Side-chain swaps in a nanobody against a HicB-like antitoxin

Our target is a HicB-like antitoxin domain-containing protein from Lactobacillaceae, or possibly one domain of it: MKDVKVVYPIIIIKDPNDKSVPYIVSIPNLGGYTQGTSIENSIEMGRDFIGLKVLDLIEDGGSVPKSVYSLPDTKPNELATLVDVNISAYRRQHDSHPVKKTVNIPNYLNEKGIESNLNFSQLLTKALEEKFGIKK

Our starting binder is a nanobody of 120 residues: EVQLVESGGGVVQPGRSLRLSCAASGFLSKLYLEHWVRQAPGKGLEWIGNIYSPHHLFYNPSLKSLVTISRDDSTNTLYLQMNSLRAEDTAIYYCARDHHRLAHLGDGYWGKGTLVTVSS

This is the structural model for those sequences.
């Protein structure tokens, strides 16, 4: 099955009066706004907003707006960029359905885990979340 | 039946802080922008800000330094924290949800409002 991918422009707007969250992020084609602490964070926030909004539109039975491959006009304090989002991958990232994985670990660690009544699955899940920067 | 109920209003002295709550019930869809809006006596509606998720917030620039919007997903409650209140902040405060299915921003659910009076 082919992944669903979209592209939309975002507009990053500098607020000179706010040093902590200095950027407003507009997503004009989806009718929304978010905020950013830096240009890099603003792009991340825009991508996340698009993923969340499009997935919610699909789950609510709505139509996904057509991708837009052009940049809007901007004012001097604005920066526009195109953002791509793999909606199917975004949906999979929010799928908490457990799957089984068989792994090998050194036996001395296995014995320590058993003795301390360790939940191996929970520990692995937490380590993966940390590895990929997923905050819970 | 969906319902939004504001609370926490009342009489407060200038310079004080106040936190308003909006309890939501009956909503099944995640497709909402959640808003705070106010209406001062004899004036039109003034939009305060919205939240789509804990990480996606936007505020009216003229109020940004005075307010904070947050929510508690476990209790399905929206909050408005207001600081350094002034007499001009006297208003009925509403929470609202835009139930929009592709840009239907005018169709929304509103609470009945809670009155905040800033008076010495």
């Amino acid at each position: 099955m082919k992944d669903v991918k979209v592209v939309y422009p975002i507009i990053i707007i500098k607020d000179p009066n706010d040093k902590s969250v200095p950027y407003i992020v507009s997503i004009p084609n989806l009718g929304g706004y978010t905020q950013g602490t830096s240009i890099e964070n603003s792009i991340e926030m825009g991508r996340d907003f698009i993923g969340l909004k499009v997935l919610d539109l699909i789950e609510d039975g709505g139509s996904v707006p057509k991708s837009v491959y052009s940049l809007p006009d901007t004012k001097p304090n604005e920066l526009a960029t195109l953002v791509d989002v793999n909606i199917s991958a975004y949906r999979r990232q929010h799928d908490s359905h457990p799957v089984k994985k068989t792994v090998n670990i050194p036996n001395y660690l296995n014995e320590k885990g058993i003795e301390s009544n360790l939940n191996f699955s929970q520990l692995l899940t937490k380590a993966l979340e940390e590895k990929f920067g997923i905050k819970k | 039946e969906v319902q939004l109920v504001e609370s926490g209003g009342g009489v407060v002295q200038p310079g004080r802080s106040l936190r308003l709550s909006c309890a939501a019930s009956g909503f099944l869809s995640k497709l909402y922008l959640e808003h705070w809006v106010r209406q001062a006596p004899g004036k039109g509606l003034e939009w305060i800000g919205n939240i789509y998720s804990p990480h996606h917030l936007f505020y009216n620039p003229s109020l940004k330094s005075l307010v904070t919007i947050s929510r508690d997903d476990s209790t399905n409650t929206l909050y408005l924290q207001m600081n350094s209140l002034r007499a001009e902040d006297t208003a009925i405060y509403y929470c609202a949800r835009d139930h929009h299915r592709l840009a239907h921003l005018g169709d929304g659910y509103w609470g009945k409002g809670t009155l905040v009076t800033v008076s010495s």

The site takes in the target's helical residues Met45, Asp48, Phe49, Leu52, Lys53, Asp56 and Asp60. Strands contribute Ile24, Gly31, Tyr33, Thr34 and Gln35, and loops add Asp15, Asp18 and Val21. Numbering runs sequentially along each chain and follows no antibody scheme.

Every structure and outcome here is computed, with each verdict resting on a prediction model's rating of the interface and not on an experiment. Each round makes one swap in the current lead, the best design so far, and is judged against it. We begin with the starting nanobody, which the model cannot place on the target with confidence.

1. We swap binder Leu31 to Lys in CDR1, the first of the nanobody's binding loops. With the complex unsettled, we cannot say what the leucine touches. Predicted binding stays about the same. A positive charge in this form does not settle the binder on the target, and we keep the starting design.

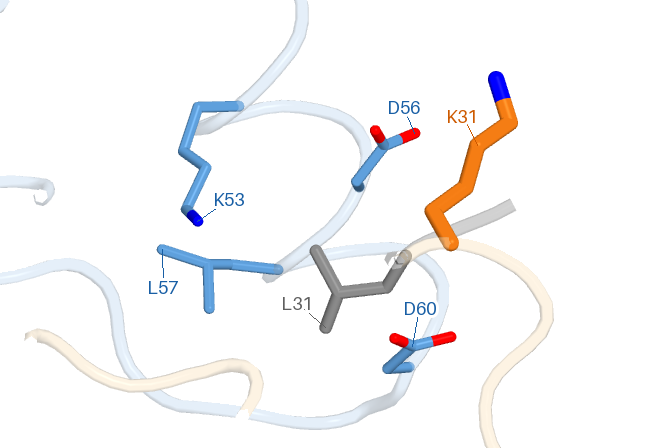
Binder Leu31 to Lys, with the old side chain in gray, the new one in orange, and target Lys53, Asp56, Leu57 and Asp60 in blue. Only one of the repeated predictions is pictured each time, with dashes for its possible hydrogen bonds; the text follows the consensus of the predictions, so the two can differ.

2. In CDR3 we change binder Leu102 to Gly, removing a side chain that has no assignable partners. The ranking hardly moves. The placement remains uncertain, so we learn little about this position, and the leucine stays.

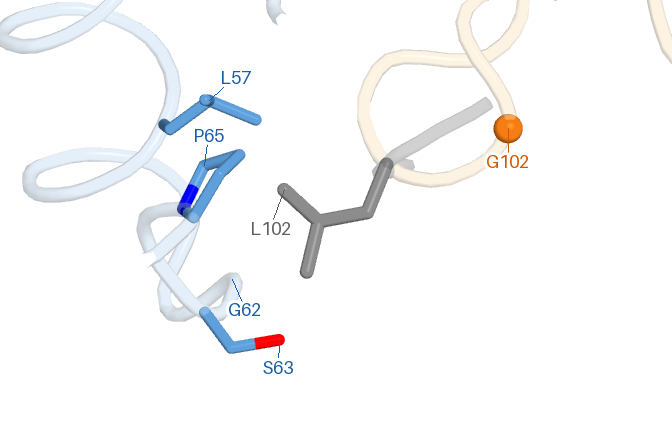
Binder Leu102 to Gly, near target Leu57, Gly62, Ser63 and Pro65.

3. Now take binder Tyr52 to Arg, in CDR2, where the tyrosine's contacts are likewise unknown. The swap is predicted to impair binding. Neither version docks reliably, so contacts cannot explain the drop, and we set the variant aside.

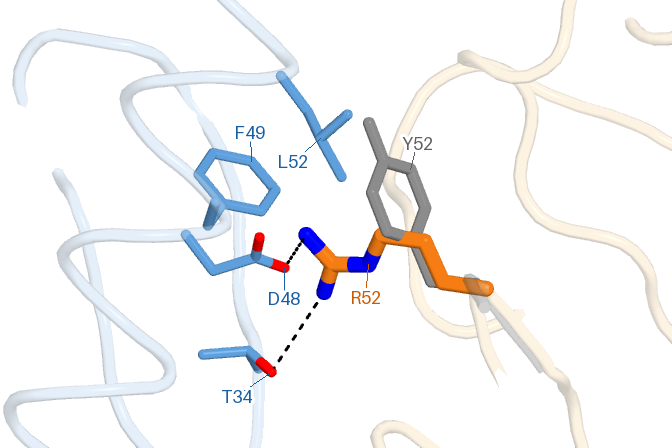
Binder Tyr52 to Arg, with the old binder laid onto the new pose beside target Thr34, Asp48, Phe49 and Leu52.

4. At the same position, still without defined partners, we try binder Tyr52 to Trp. This variant ranks worse. It also lacks a dependable placement, though the result suggests that an aromatic ring alone does not replace tyrosine. The starting design remains the current lead.

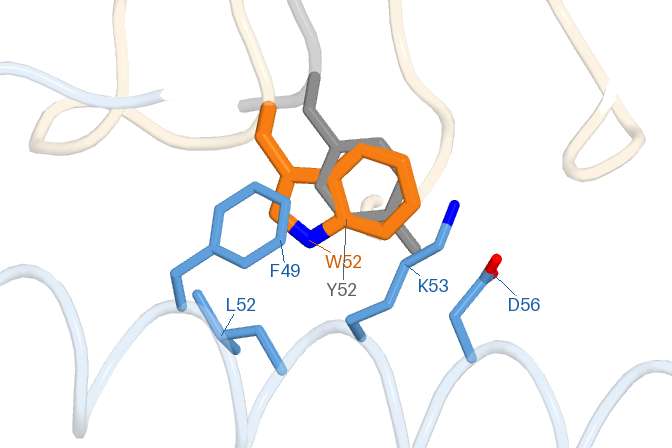
Binder Tyr52 to Trp, with target Phe49, Leu52, Lys53 and Asp56.

5. Back in CDR1, we swap binder Leu31 to Arg, again with no trustworthy contacts for the leucine. Predicted binding is far stronger, and this becomes the current lead. The model now places the binder, with Arg31 lying against target Leu52 and Asp56 and forming a salt bridge to that aspartate. Lysine offered the same charge to no effect, so the likely advantage is arginine's longer reach and its flat guanidinium group, which pairs well with a carboxylate.

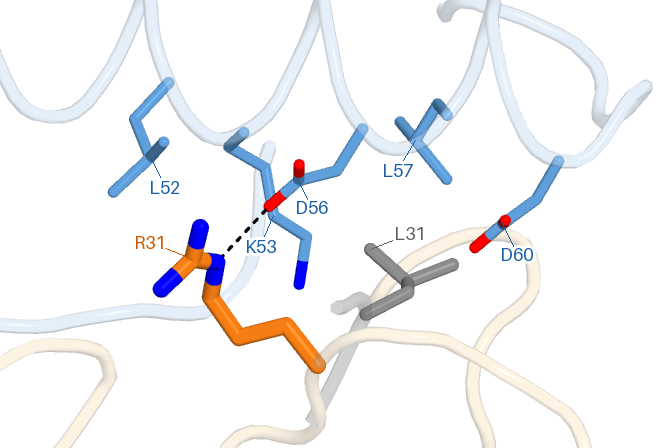
Binder Leu31 to Arg, among target Leu52, Lys53, Asp56, Leu57 and Asp60.

6. Next comes binder Asp98 to Gly, in CDR3, where the aspartate makes no consistent contact with the target. By the model, the variant is less likely to bind. Glycine finds no steady partner either, although the backbone of binder Lys30 gains a hydrogen bond to target Asp60. The contacts do not explain the loss; perhaps glycine loosens the loop. We retain Asp98.

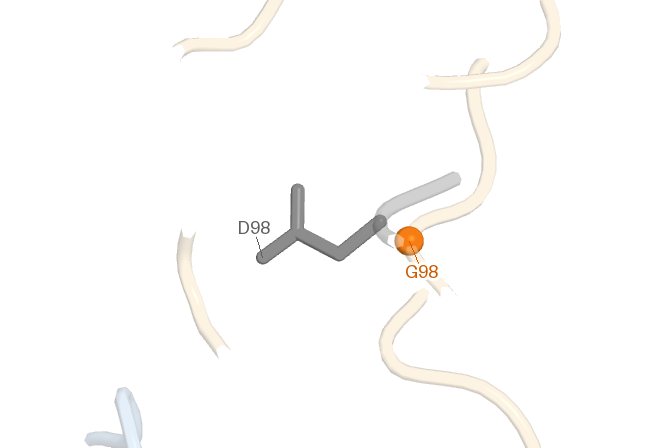
Binder Asp98 to Gly, with no target residue close enough to be drawn.

7. We change binder Leu33 to Asp in CDR1, where the leucine only grazes target Gly31 and Gly32. The swap is predicted to improve binding, and it joins Arg31 in the current lead. The aspartate forms a salt bridge with target Lys53. The gain probably comes from trading an underused hydrophobic group for a charge with a partner in reach.

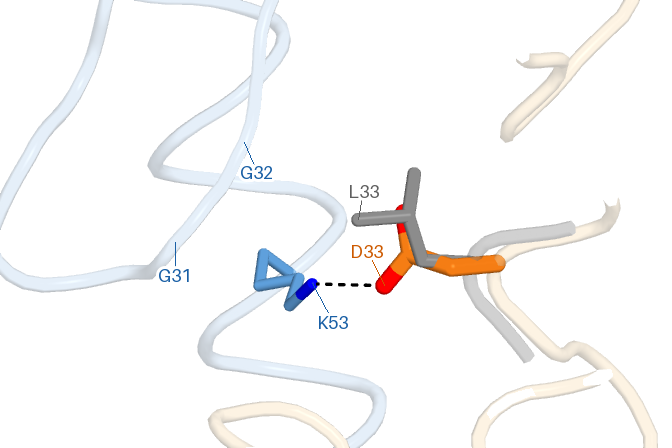
Binder Leu33 to Asp, beside target Gly31, Gly32 and Lys53.

8. Consider binder Tyr52 to Lys. In the current lead, the tyrosine rests against target Phe49, Leu52 and Lys53 and makes a hydrogen bond to Asp56. The variant ranks far worse, and we discard it. The model can no longer place the binder reliably. A thin, flexible lysine probably cannot replace the ring's packing surface, and it would bring a positive charge close to target Lys53.

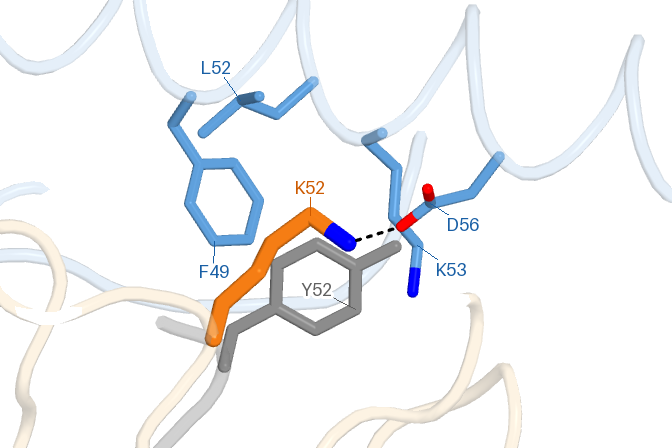
Binder Tyr52 to Lys, with target Phe49, Leu52, Lys53 and Asp56.

9. Further along CDR2, we swap binder His56 to Arg. The histidine hydrogen-bonds to target Thr34 and Asp48, and it nestles against both as well as Met45 and Phe49. Predicted binding is far weaker. No convincing complex remains, plausibly because arginine is too long for a spot that suits a compact ring, even with an aspartate nearby. His56 stays.

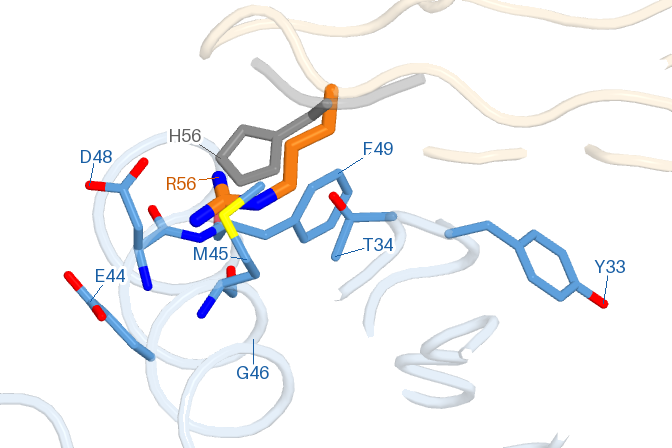
Binder His56 to Arg, with the variant laid onto the earlier design's pose near target Thr34, Met45, Asp48 and Phe49.

10. What about binder His56 to Asn? We again replace the ring that links target Thr34 and Asp48. The model rates this design far less likely to bind, so we drop it. Its position on the target becomes uncertain. Asparagine can mimic some of histidine's hydrogen bonding, which suggests that the ring's shape and packing matter too.

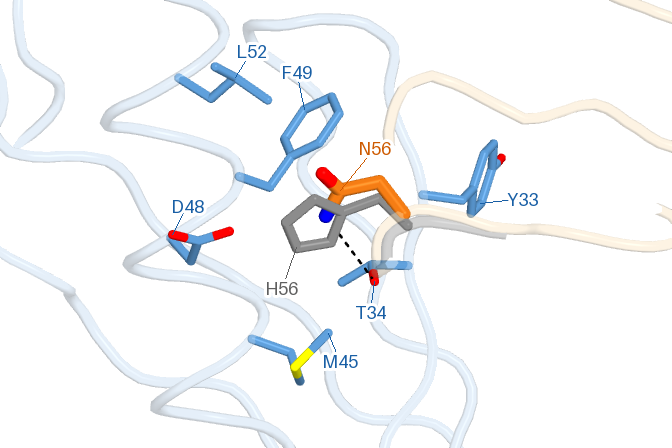
Binder His56 to Asn, among target Thr34, Met45, Asp48 and Phe49.

11. We try binder Tyr52 to Ile, replacing the side chain that meets target Phe49, Leu52, Lys53 and Asp56. The swap is predicted to impair binding severely. Isoleucine still touches Phe49 and Leu52 but gives up the Lys53 contact and the hydrogen bond to Asp56, while binder Arg31 loses its packing against target Leu52. Partial hydrophobic contact seems insufficient, and the current lead stands.

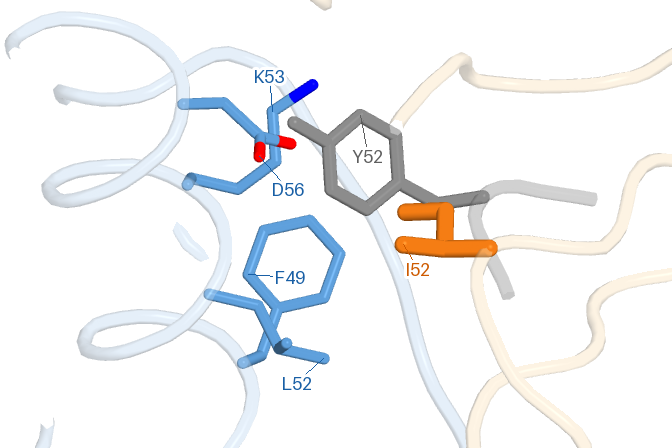
Binder Tyr52 to Ile, beside target Phe49, Leu52, Lys53 and Asp56.

12. Now we take binder Tyr52 to Leu, starting from the same ring contacts and the same bond to target Asp56. This ranks far worse and is not kept. Leucine preserves packing with target Phe49, Leu52 and Lys53, but the hydrogen bond disappears and the binder shifts. Binder Asp33 now presses against target Lys53, and the backbone of binder Leu57 hydrogen-bonds to target Gln35. Meanwhile, binder Lys64 loses its packing against target Asp18 and its hydrogen bond to the backbone of Val21. Tyrosine's ring and hydroxyl may together help set the orientation of the whole nanobody.

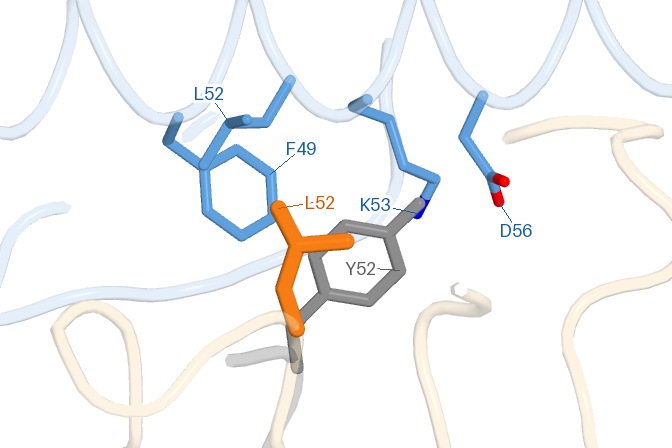
Binder Tyr52 to Leu, with target Phe49, Leu52, Lys53 and Asp56.

13. We revisit binder Tyr52 to Arg, now that the tyrosine has a defined seat on target Phe49, Leu52 and Lys53 and a bond to Asp56. Predicted binding is much weaker, and we keep tyrosine. The model loses confidence in the docking. As with lysine, any attraction to target Asp56 apparently fails to make up for the missing ring.

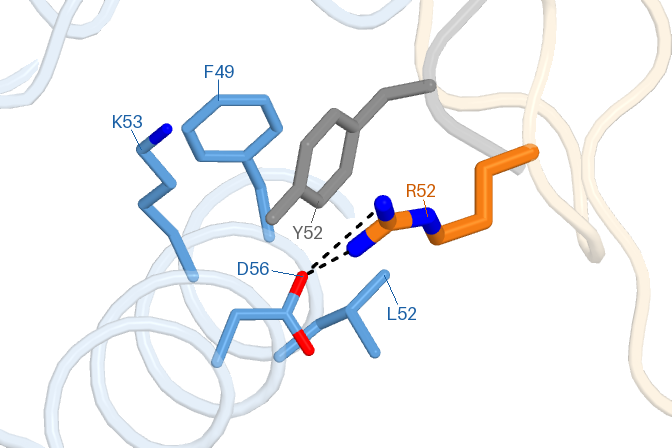
Binder Tyr52 to Arg, near target Phe49, Leu52, Lys53 and Asp56.

14. Next is binder His56 to Trp, where histidine sits among target Thr34, Met45, Asp48 and Phe49. The variant ranks far below the current lead and is set aside. It has no reliable placement. Tryptophan keeps a ring and a hydrogen-bond donor, but it is probably too bulky to reproduce histidine's fit.

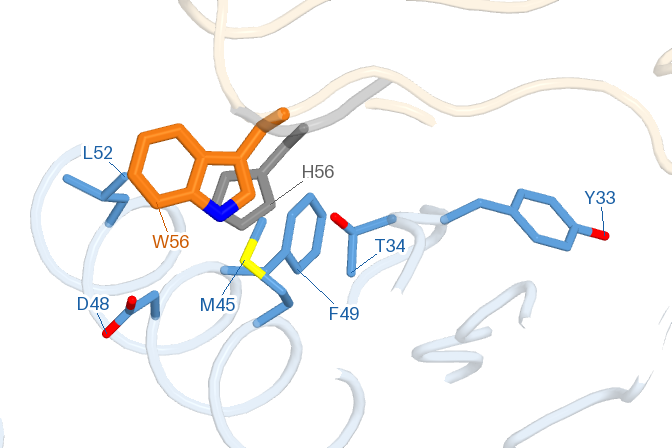
Binder His56 to Trp, with target Tyr33, Thr34, Met45, Asp48 and Phe49.

15. We swap binder Leu57 to Glu in CDR2, where the leucine lightly brushes target Thr34 and Gln35. This is predicted to impair binding. Glutamate brushes the same residues, so the contacts offer no clear explanation, though an unpaired negative charge may be unwelcome at a site rich in aspartates. Leucine stays.

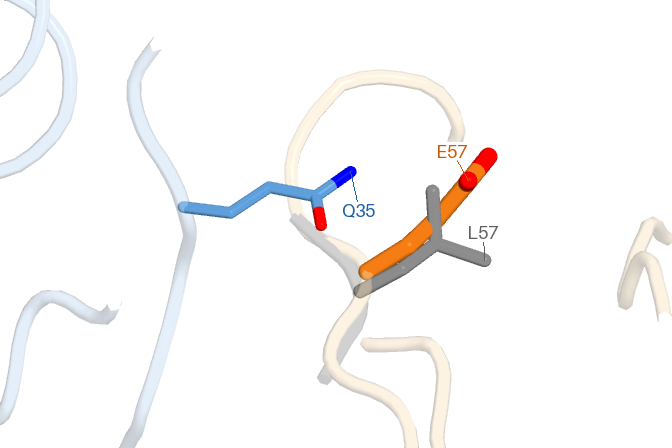
Binder Leu57 to Glu, beside target Gln35.

16. We change binder His56 to Ile, at the position that bonds to target Thr34 and Asp48 and leans on Met45 and Phe49. By the model, binding becomes far less likely. The complex is no longer well defined. Isoleucine's branched, nonpolar side chain can make neither hydrogen bond, which probably contributes, and we hold on to histidine.

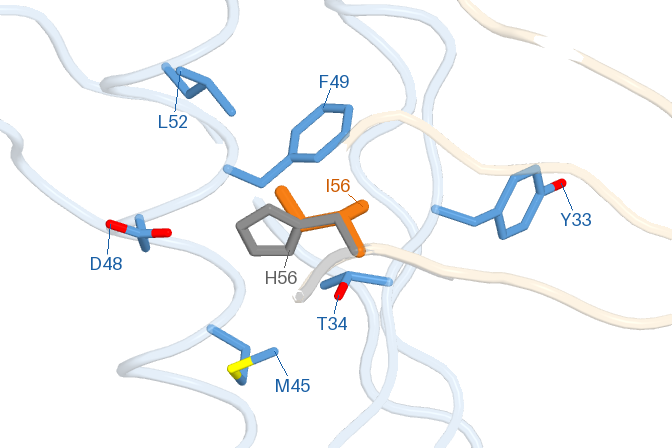
Binder His56 to Ile, with the variant laid onto the earlier design's pose near target Thr34, Met45, Asp48 and Phe49.

17. Also in CDR2, we swap binder Ser53 to Gly, where serine makes only glancing contact with target Leu52. Predicted binding is stronger, and the variant becomes the current lead. Glycine's own contact is just as faint, but binder Leu57 now packs against target Gln35. The benefit may be indirect, since glycine allows backbone angles that could let the loop settle more closely.

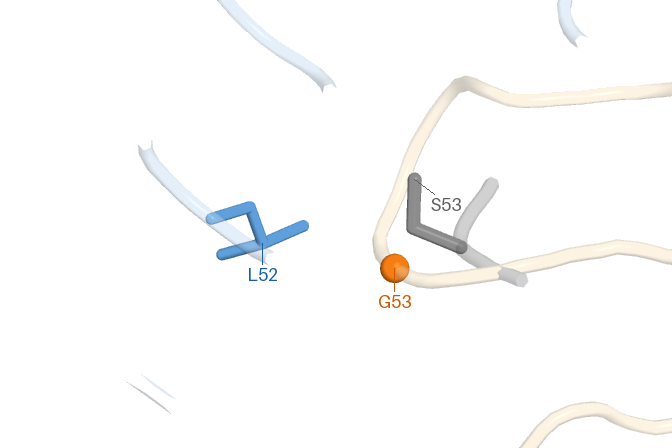
Binder Ser53 to Gly, next to target Leu52.

The best design overall carries Leu31 to Arg, Leu33 to Asp and Ser53 to Gly. It ranks far better than the start, and its interface is predicted with confidence.

Here is its sequence: EVQLVESGGGVVQPGRSLRLSCAASGFLSKRYDEHWVRQAPGKGLEWIGNIYGPHHLFYNPSLKSLVTISRDDSTNTLYLQMNSLRAEDTAIYYCARDHHRLAHLGDGYWGKGTLVTVSS

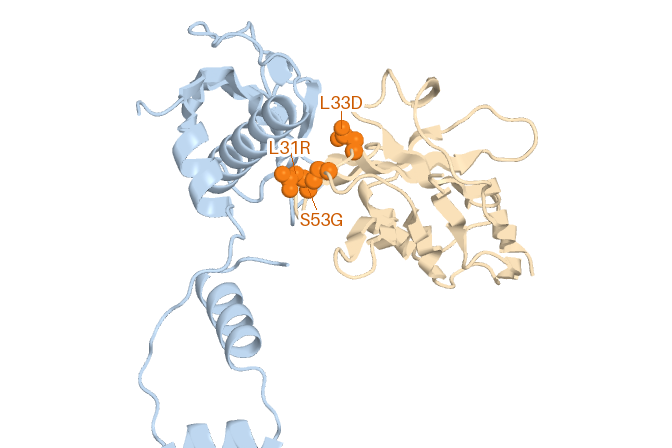
The whole final complex, with the target in pale blue, the binder in pale orange, and the side chains that differ from the start as orange spheres.

So what does this target want from a binder? In CDR2, the predictions favor two rings that combine packing with hydrogen bonds. Binder Tyr52 covers target Phe49, Leu52 and Lys53 while bonding to Asp56. Binder His56 fits against target Met45 and Phe49 and bonds to Thr34, Asp48 and the Phe49 backbone. In the same loop, glycine is preferred to serine at position 53, and leucine to glutamate at 57.

In CDR1, the predictions favor matched charges: arginine at binder position 31 for target Asp56, and aspartate at 33 for target Lys53. Binder Lys30 adds a salt bridge to target Asp60. Elsewhere, binder His55 rests on target Met45, and binder Phe58 on target Ile24 and Tyr33. The binder's framework residue Lys64 forms salt bridges with target Asp15 and Asp18. No swap tests these last four binder positions, so their importance is inferred from the modelled contacts alone.

The predictions argue against giving up binder Tyr52 or His56, whether for a positive charge, an aliphatic group or a larger ring, and against a small amide at 56. They also disfavor glycine at binder position 98, even though it has no steady target contact. And they give no support to lysine as a stand-in for arginine at 31, where the shape of the charged group appears to matter along with its sign.